Our target was chorismate mutase from Pseudomonadota, the enzyme that turns chorismate into prephenate on the way to phenylalanine and tyrosine. The site was a mostly helical stretch of its surface, where exposed phenylalanines and prolines lay among charged side chains.

This was the target sequence: MPKAVKCNSLQDVRDNIDRLDAVIVPLLAERIQYVLQAAQFKETRGDVRIPPRIEFIVDRVRSFAQEEGMDPDMAESIYRHIMEESIAREEVRWDVINED

And this was the starting binder, a nanobody of 122 residues: QVQLVETGGGLVQPGGSLRLSCTASGFTSIDLAPYWVRQAPGKGLEWLSGIIVEDNHISYARSVKGRFTISRDNAKNTLYLQMNSLQPDDTAVYFCVKTTQDPTTLLEKTYWGQGTQVTVSS

Predicted structure:
Amino acid sequence: MPKAVKCNSLQDVRDNIDRLDAVIVPLLAERIQYVLQAAQFKETRGDVRIPPRIEFIVDRVRSFAQEEGMDPDMAESIYRHIMEESIAREEVRWDVINED
Amino acid sequence: QVQLVETGGGLVQPGGSLRLSCTASGFTSIDLAPYWVRQAPGKGLEWLSGIIVEDNHISYARSVKGRFTISRDNAKNTLYLQMNSLQPDDTAVYFCVKTTQDPTTLLEKTYWGQGTQVTVSS
Repeated sequence: MPKAVKCNSLQDVRDNIDRLDAVIVPLLAERIQYVLQAAQFKETRGDVRIPPRIEFIVDRVRSFAQEEGMDPDMAESIYRHIMEESIAREEVRWDVINED
Repeated sequence: QVQLVETGGGLVQPGGSLRLSCTASGFTSIDLAPYWVRQAPGKGLEWLSGIIVEDNHISYARSVKGRFTISRDNAKNTLYLQMNSLQPDDTAVYFCVKTTQDPTTLLEKTYWGQGTQVTVSS
């Protein structure tokens, strides 16, 4: 079950959302830094995208969502966007590493 | 010499079944992720099903879940795709794909088979 507290005003709601956003963005920033490091371990540009790995992450995220009482379809949709942004940036990083 | 060879394609009527096989040879690298993709006429590549070897995790595209089953036989170094309830829009060239890791350099590389044609038509 979500751990949200009962709010007594719209301002209370917004304050809690703002607090959570301040946590979420740094975590995403750290995640992308590890994604960029993966580029050095890929032989070709095409090796950046590995469909079974994408689907493994989706299945794990759906499981996490179920445990937290979050809609698994929502979690999957968000994470597919995260992964597409990650893949695009890893491809650019790969190009930089392998450019003469 | 590294090679992936698909077999088992052919012509089948709607509602029919086929089993594709993909035999790998010449690999000295560590298997990470064997998988199947297909390419229908005039379309891009569509991922179908794959395995993350380390985790024994199997996943399927929504378009084939419940109809297709991926499996492998490590002793024969062979990947399978059992395809049931085939329909005309399953007509495509089916490719076996494998991502591996060089245990020395830690580099990952993806290999493709030549593809096998599956045609579903009355």

Every structure and outcome here came from computation, and none was measured in an experiment. Residues are numbered sequentially along each chain, without an antibody numbering scheme.

In the starting model, the binder's CDR1 lay against target P51 and P52, while framework residue W47 met target P51 and E55. CDR2 covered the target helix from P52 to D59, and CDR3 ran along target F41, K42 and E43 and reached D47. Each trial was built on, and compared with, the best design so far, which I'll call the parent sequence.

Trial 1 made E108D in CDR3, and predicted affinity decreased. The glutamate had rested against target K42 while its backbone hydrogen-bonded to the backbone of target F41 and E43. Aspartate keeps the charge but is a carbon shorter, so it may have offered less packing surface. The variant could not be placed reliably on the target, which left that idea unchecked.

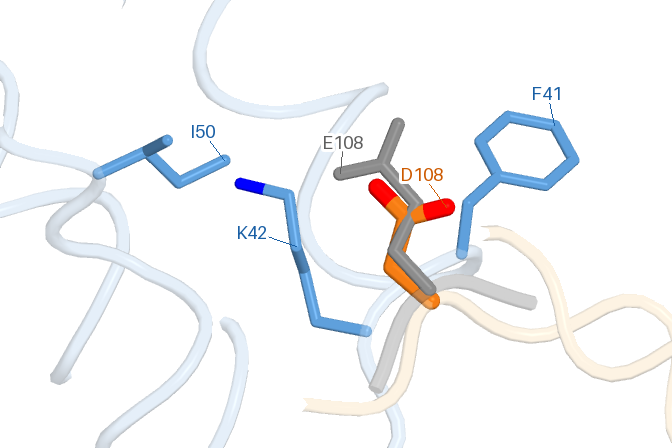
Binder mutation E108D is shown near target F41, K42 and I50, with the old side chain in gray, the new one in orange and target residues in blue. Only one of the repeated predictions is pictured each time, with dashes for its possible hydrogen bonds; a bond that most other predictions lack is treated as absent in the text.

In trial 2, Y35L in CDR1 gave a much poorer predicted binder. The tyrosine had packed against target P51 and P52, and the leucine variant had no trustworthy pose. Aromatic rings stack well on prolines, and a branched leucine probably could not replace that flat face.

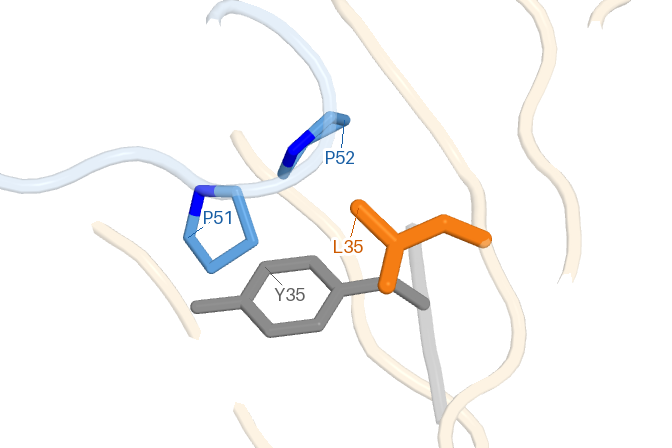
Y35L is shown beside target P51 and P52.

Trial 3, I52V+T99I, was predicted to be neutral, so the parent sequence stayed. In CDR2, the smaller valine kept target P52 and F56 but lost R53. In CDR3, isoleucine packed against target I50, which threonine had only grazed. Elsewhere, binder S59 gained a hydrogen bond to target D59, binder R62 gained a salt bridge to target D73, and binder E108 lost its packing against target K42. Gains and losses may have cancelled.

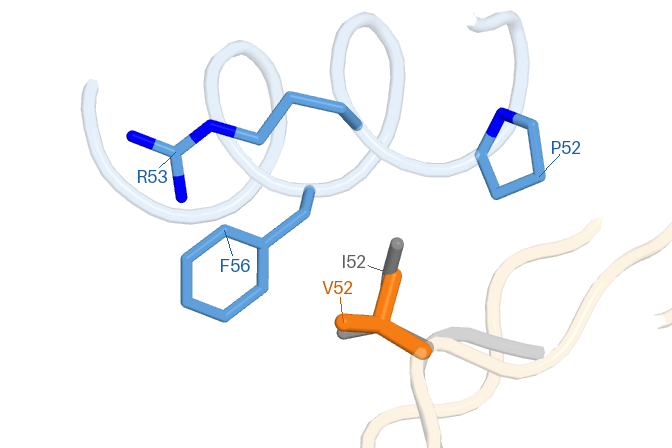
I52V is shown with target P52, R53 and F56.

With A33D in trial 4, the modelled interaction got weaker. This CDR1 alanine had sat against target P52. No dependable pose emerged for the variant, but a carboxylate would plausibly be costly to bury against a nonpolar ring.

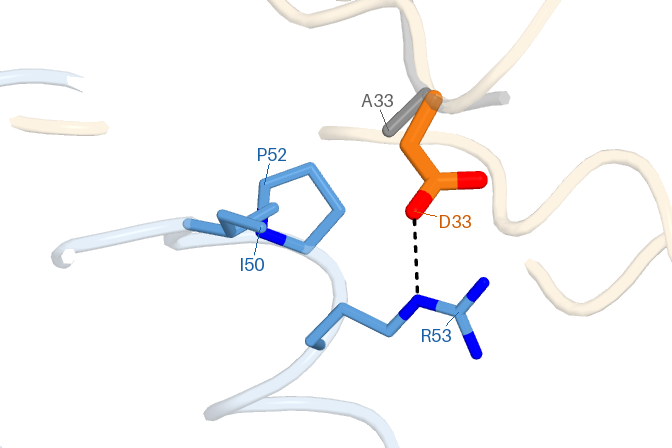
A33D appears among target I50, P52 and R53.

Trial 5 put I58F into CDR2, and predicted affinity decreased sharply. The isoleucine had hardly reached target D59, and the variant could not be positioned with confidence, so the contacts did not explain the loss. Perhaps the bulkier ring disturbed its binder neighbours H57 and S59, which did engage the target.

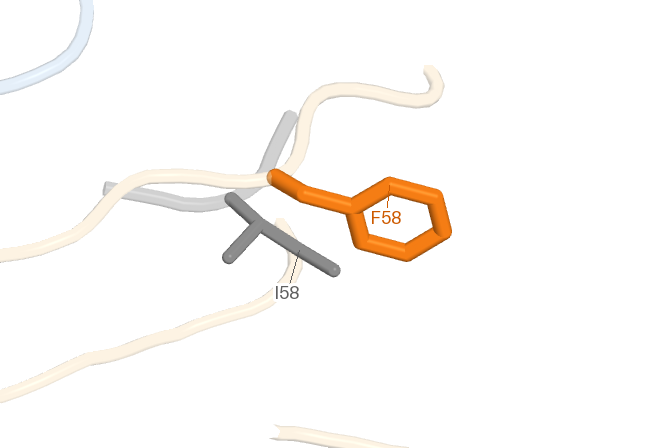
I58F is shown alone, with no target residue close enough to draw.

Trial 6 combined Y35S+D55K, and the result was less likely to bind, by the model. Serine removed the CDR1 ring that had covered target P51 and P52, while lysine reversed the charge of a CDR2 residue lying against target F56. The missing ring was a reasonable suspect, although this pair cost less than Y35L alone. The pose was uncertain, and the two effects could not be separated.

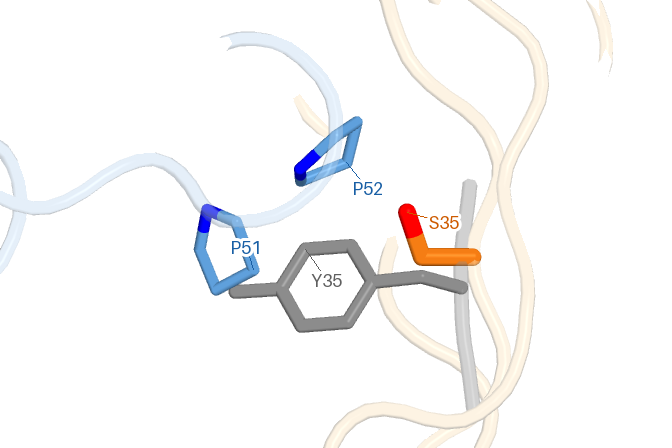
Y35S is drawn next to target P51 and P52.

In trial 7, D55Q left predicted affinity about the same and was not kept. Glutamine lay against target F56 as aspartate had, while binder S59 and E108 lost their packing against target E55 and K42, respectively. A negative charge at binder position 55 did not appear essential.

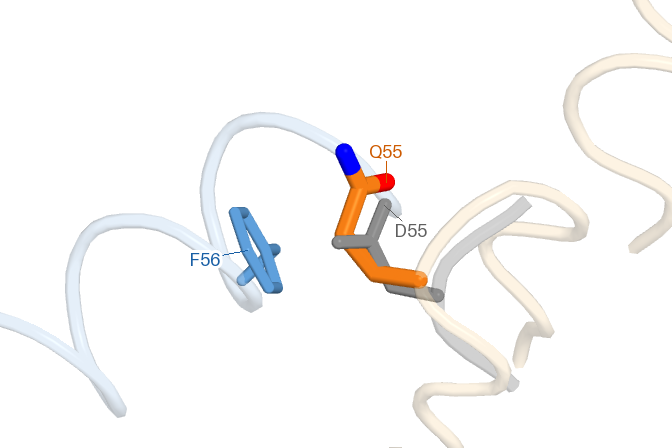
D55Q is shown beside target F56.

Trial 8, I51V in CDR2, was predicted to be strongly deleterious. The isoleucine had only brushed target P52, and the valine variant found no convincing placement. Direct contact could not account for so large an effect from one methylene group, so this side chain may have supported the loop from within the nanobody.

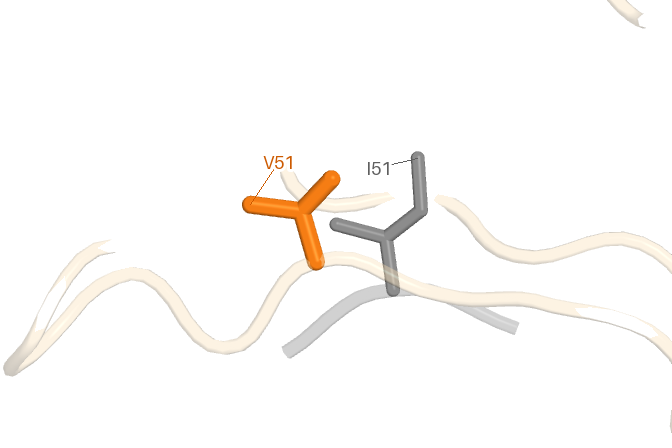
I51V is shown with no target residue near enough to include.

Trial 9 brought in D55E+K109R, and predicted affinity increased, making this the new parent sequence. Binder E55 still lay against target F56, and in CDR3, R109 kept the packing and salt bridge that lysine had made with target E43. Glutamate's extra reach or arginine's broad guanidinium group might have improved the fit, but the contact partners were unchanged, and neither mutation could be credited alone.

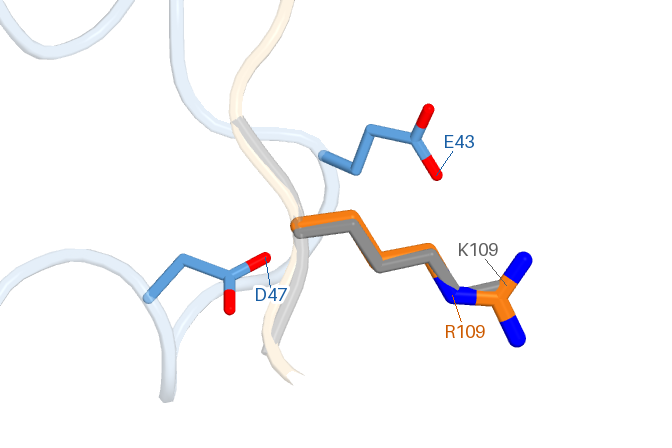
K109R appears with target E43 and D47.

In trial 10, T110N in CDR3 made a poorer predicted binder. Both threonine and asparagine hydrogen-bonded to target D47 through backbone and side chain, so the contacts offered no explanation. Threonine's branched shape may have held this stretch in a more suitable conformation.

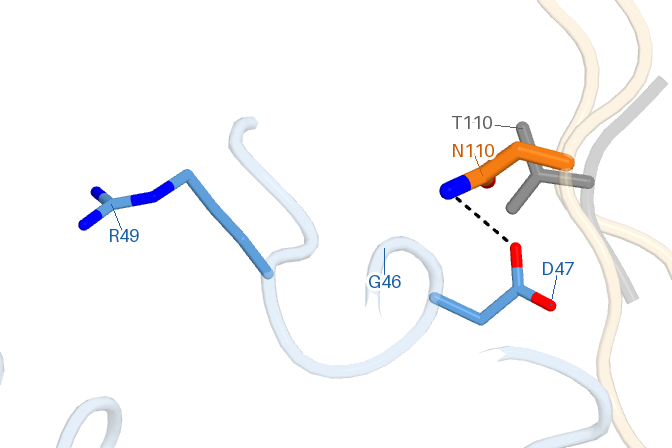
T110N is drawn near target G46, D47 and R49.

The modelled interaction in trial 11, with R109Y, got weaker. Tyrosine still leaned on target E43 but could not form the salt bridge, and binder E108 lost its packing against target K42. Since lysine and arginine had both paired with E43, positive charge seemed to be what this position needed.

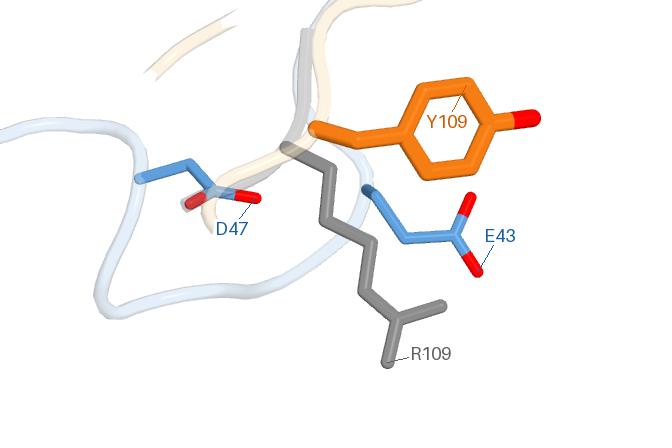
R109Y is shown with target E43 and D47.

Trial 12, E108I, was predicted to be beneficial and joined the parent sequence. The backbone hydrogen bonds to target F41 and E43 remained, as did the packing against K42. Apparently an acid was unnecessary beside that lysine. Isoleucine may have suited the lysine's hydrocarbon stem, and its branching favors the extended shape that backbone pairing uses. Aspartate, tried earlier, is poor on both counts.

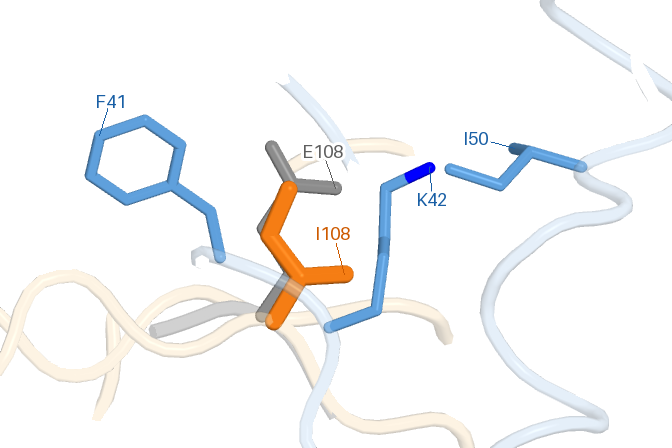
E108I appears beside target F41, K42 and I50.

Trial 13 made L107D in CDR3, and predicted affinity decreased. Leucine had packed against the ring of target F41, whereas aspartate made only glancing contact with target Q40 and F41. The likely cost was the loss of a hydrophobic partner for that phenylalanine.

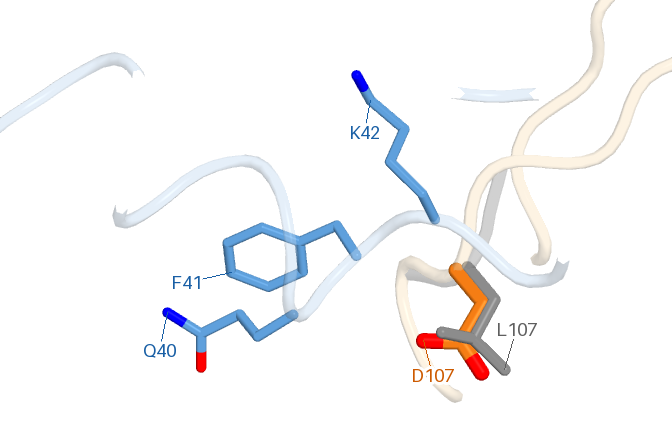
L107D is shown near target Q40, F41 and K42.

In trial 14, A33K+I108S was far less likely to bind, by the model. Lysine reached target I50 as well as P52, but added contact need not help when it brings a charge to a nonpolar patch. Serine preserved the backbone hydrogen bonds to target F41 and E43 and gave up the packing against K42. Either mutation, or both, could have been responsible.

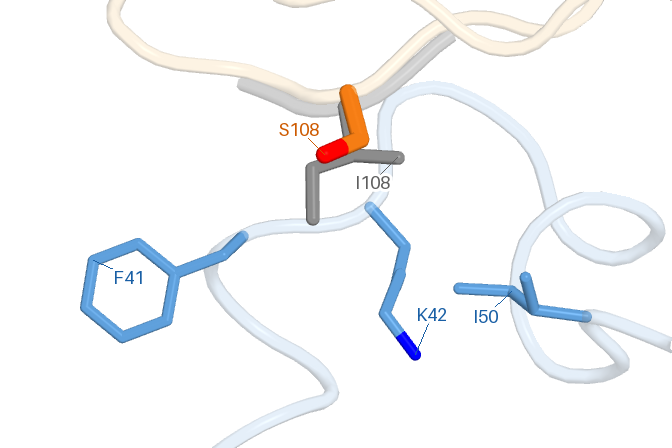
I108S is drawn with target F41, K42 and I50.

Trial 15, I51N, was predicted to be deleterious. Like isoleucine, asparagine scarcely met target P52, so the interface gave no clear reason. Both a smaller and a polar replacement had now done worse here, which fitted a structural role for the isoleucine.

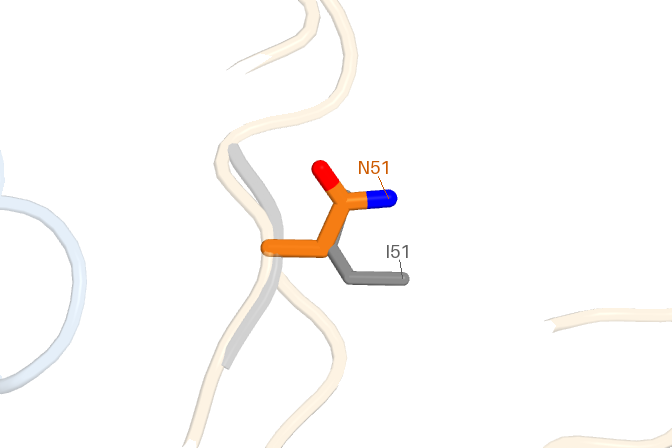
I51N appears alone, since no target residue lay close enough to draw.

With I52L in trial 16, we had a better predicted binder, and it became the parent sequence. In the preceding parent, this CDR2 isoleucine touched target P52 and R53 but no longer F56. Leucine reached F56 while keeping the others, and binder S59 regained its packing against target E55. The two side chains are the same size, so the gain probably came from shape, with leucine branching farther from the backbone.

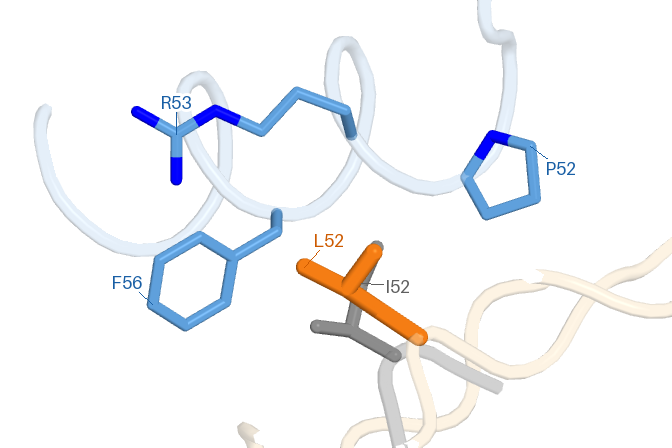
I52L is shown among target P52, R53 and F56.

Trial 17 made H57G in CDR2, and the modelled interaction got much weaker. Histidine had lain against target F56 and D59 and hydrogen-bonded to D59, while glycine was left just skimming F56. A new salt bridge between binder R62 and target D73 did not make up the difference. Losing the ring probably cost both packing and polar recognition, and glycine may also have loosened the loop.

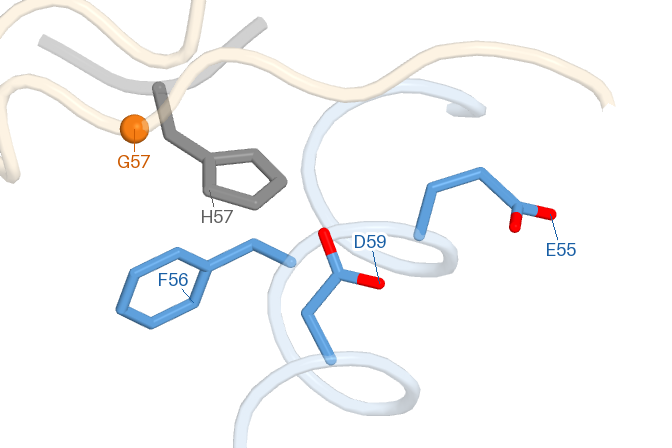
H57G is drawn beside target E55, F56 and D59.

The best design overall was therefore the one from trial 16, carrying I52L+D55E+E108I+K109R. It was a far better predicted binder than the start, with moderate confidence in its modelled interface.

This was its sequence: QVQLVETGGGLVQPGGSLRLSCTASGFTSIDLAPYWVRQAPGKGLEWLSGILVEENHISYARSVKGRFTISRDNAKNTLYLQMNSLQPDDTAVYFCVKTTQDPTTLLIRTYWGQGTQVTVSS

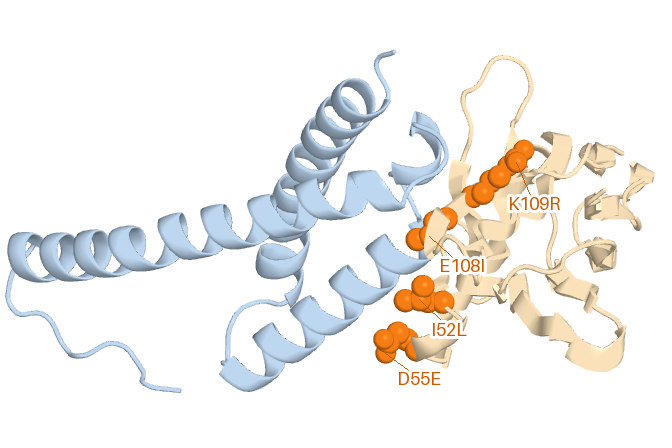
The whole final complex is shown with the target in pale blue, the binder in pale orange and the side chains that differ from the start as orange spheres.

So what did this target want from a binder? Around its I50, P51 and P52, the predictions favored uncharged cover, with a small A33 and an aromatic Y35 on the binder, accompanied by W47 and T99. Along the target helix bearing F56 and D59, they favored leucine at binder position 52 and a histidine at 57 that could both pack and hydrogen-bond. Binder position 55 was more tolerant, with glutamate in the best design.

In CDR3, the predictions favored hydrophobic L106 and L107 against target F41, and isoleucine at binder position 108, with its backbone paired to the target's. They also favored a positive side chain at binder position 109 for target E43, and threonine at 110 for target D47. The things to avoid, by the model, were charges against the nonpolar patches, loss of the rings at binder positions 35 and 57, and changes to binder I51 and I58, which mattered even though they hardly met the target.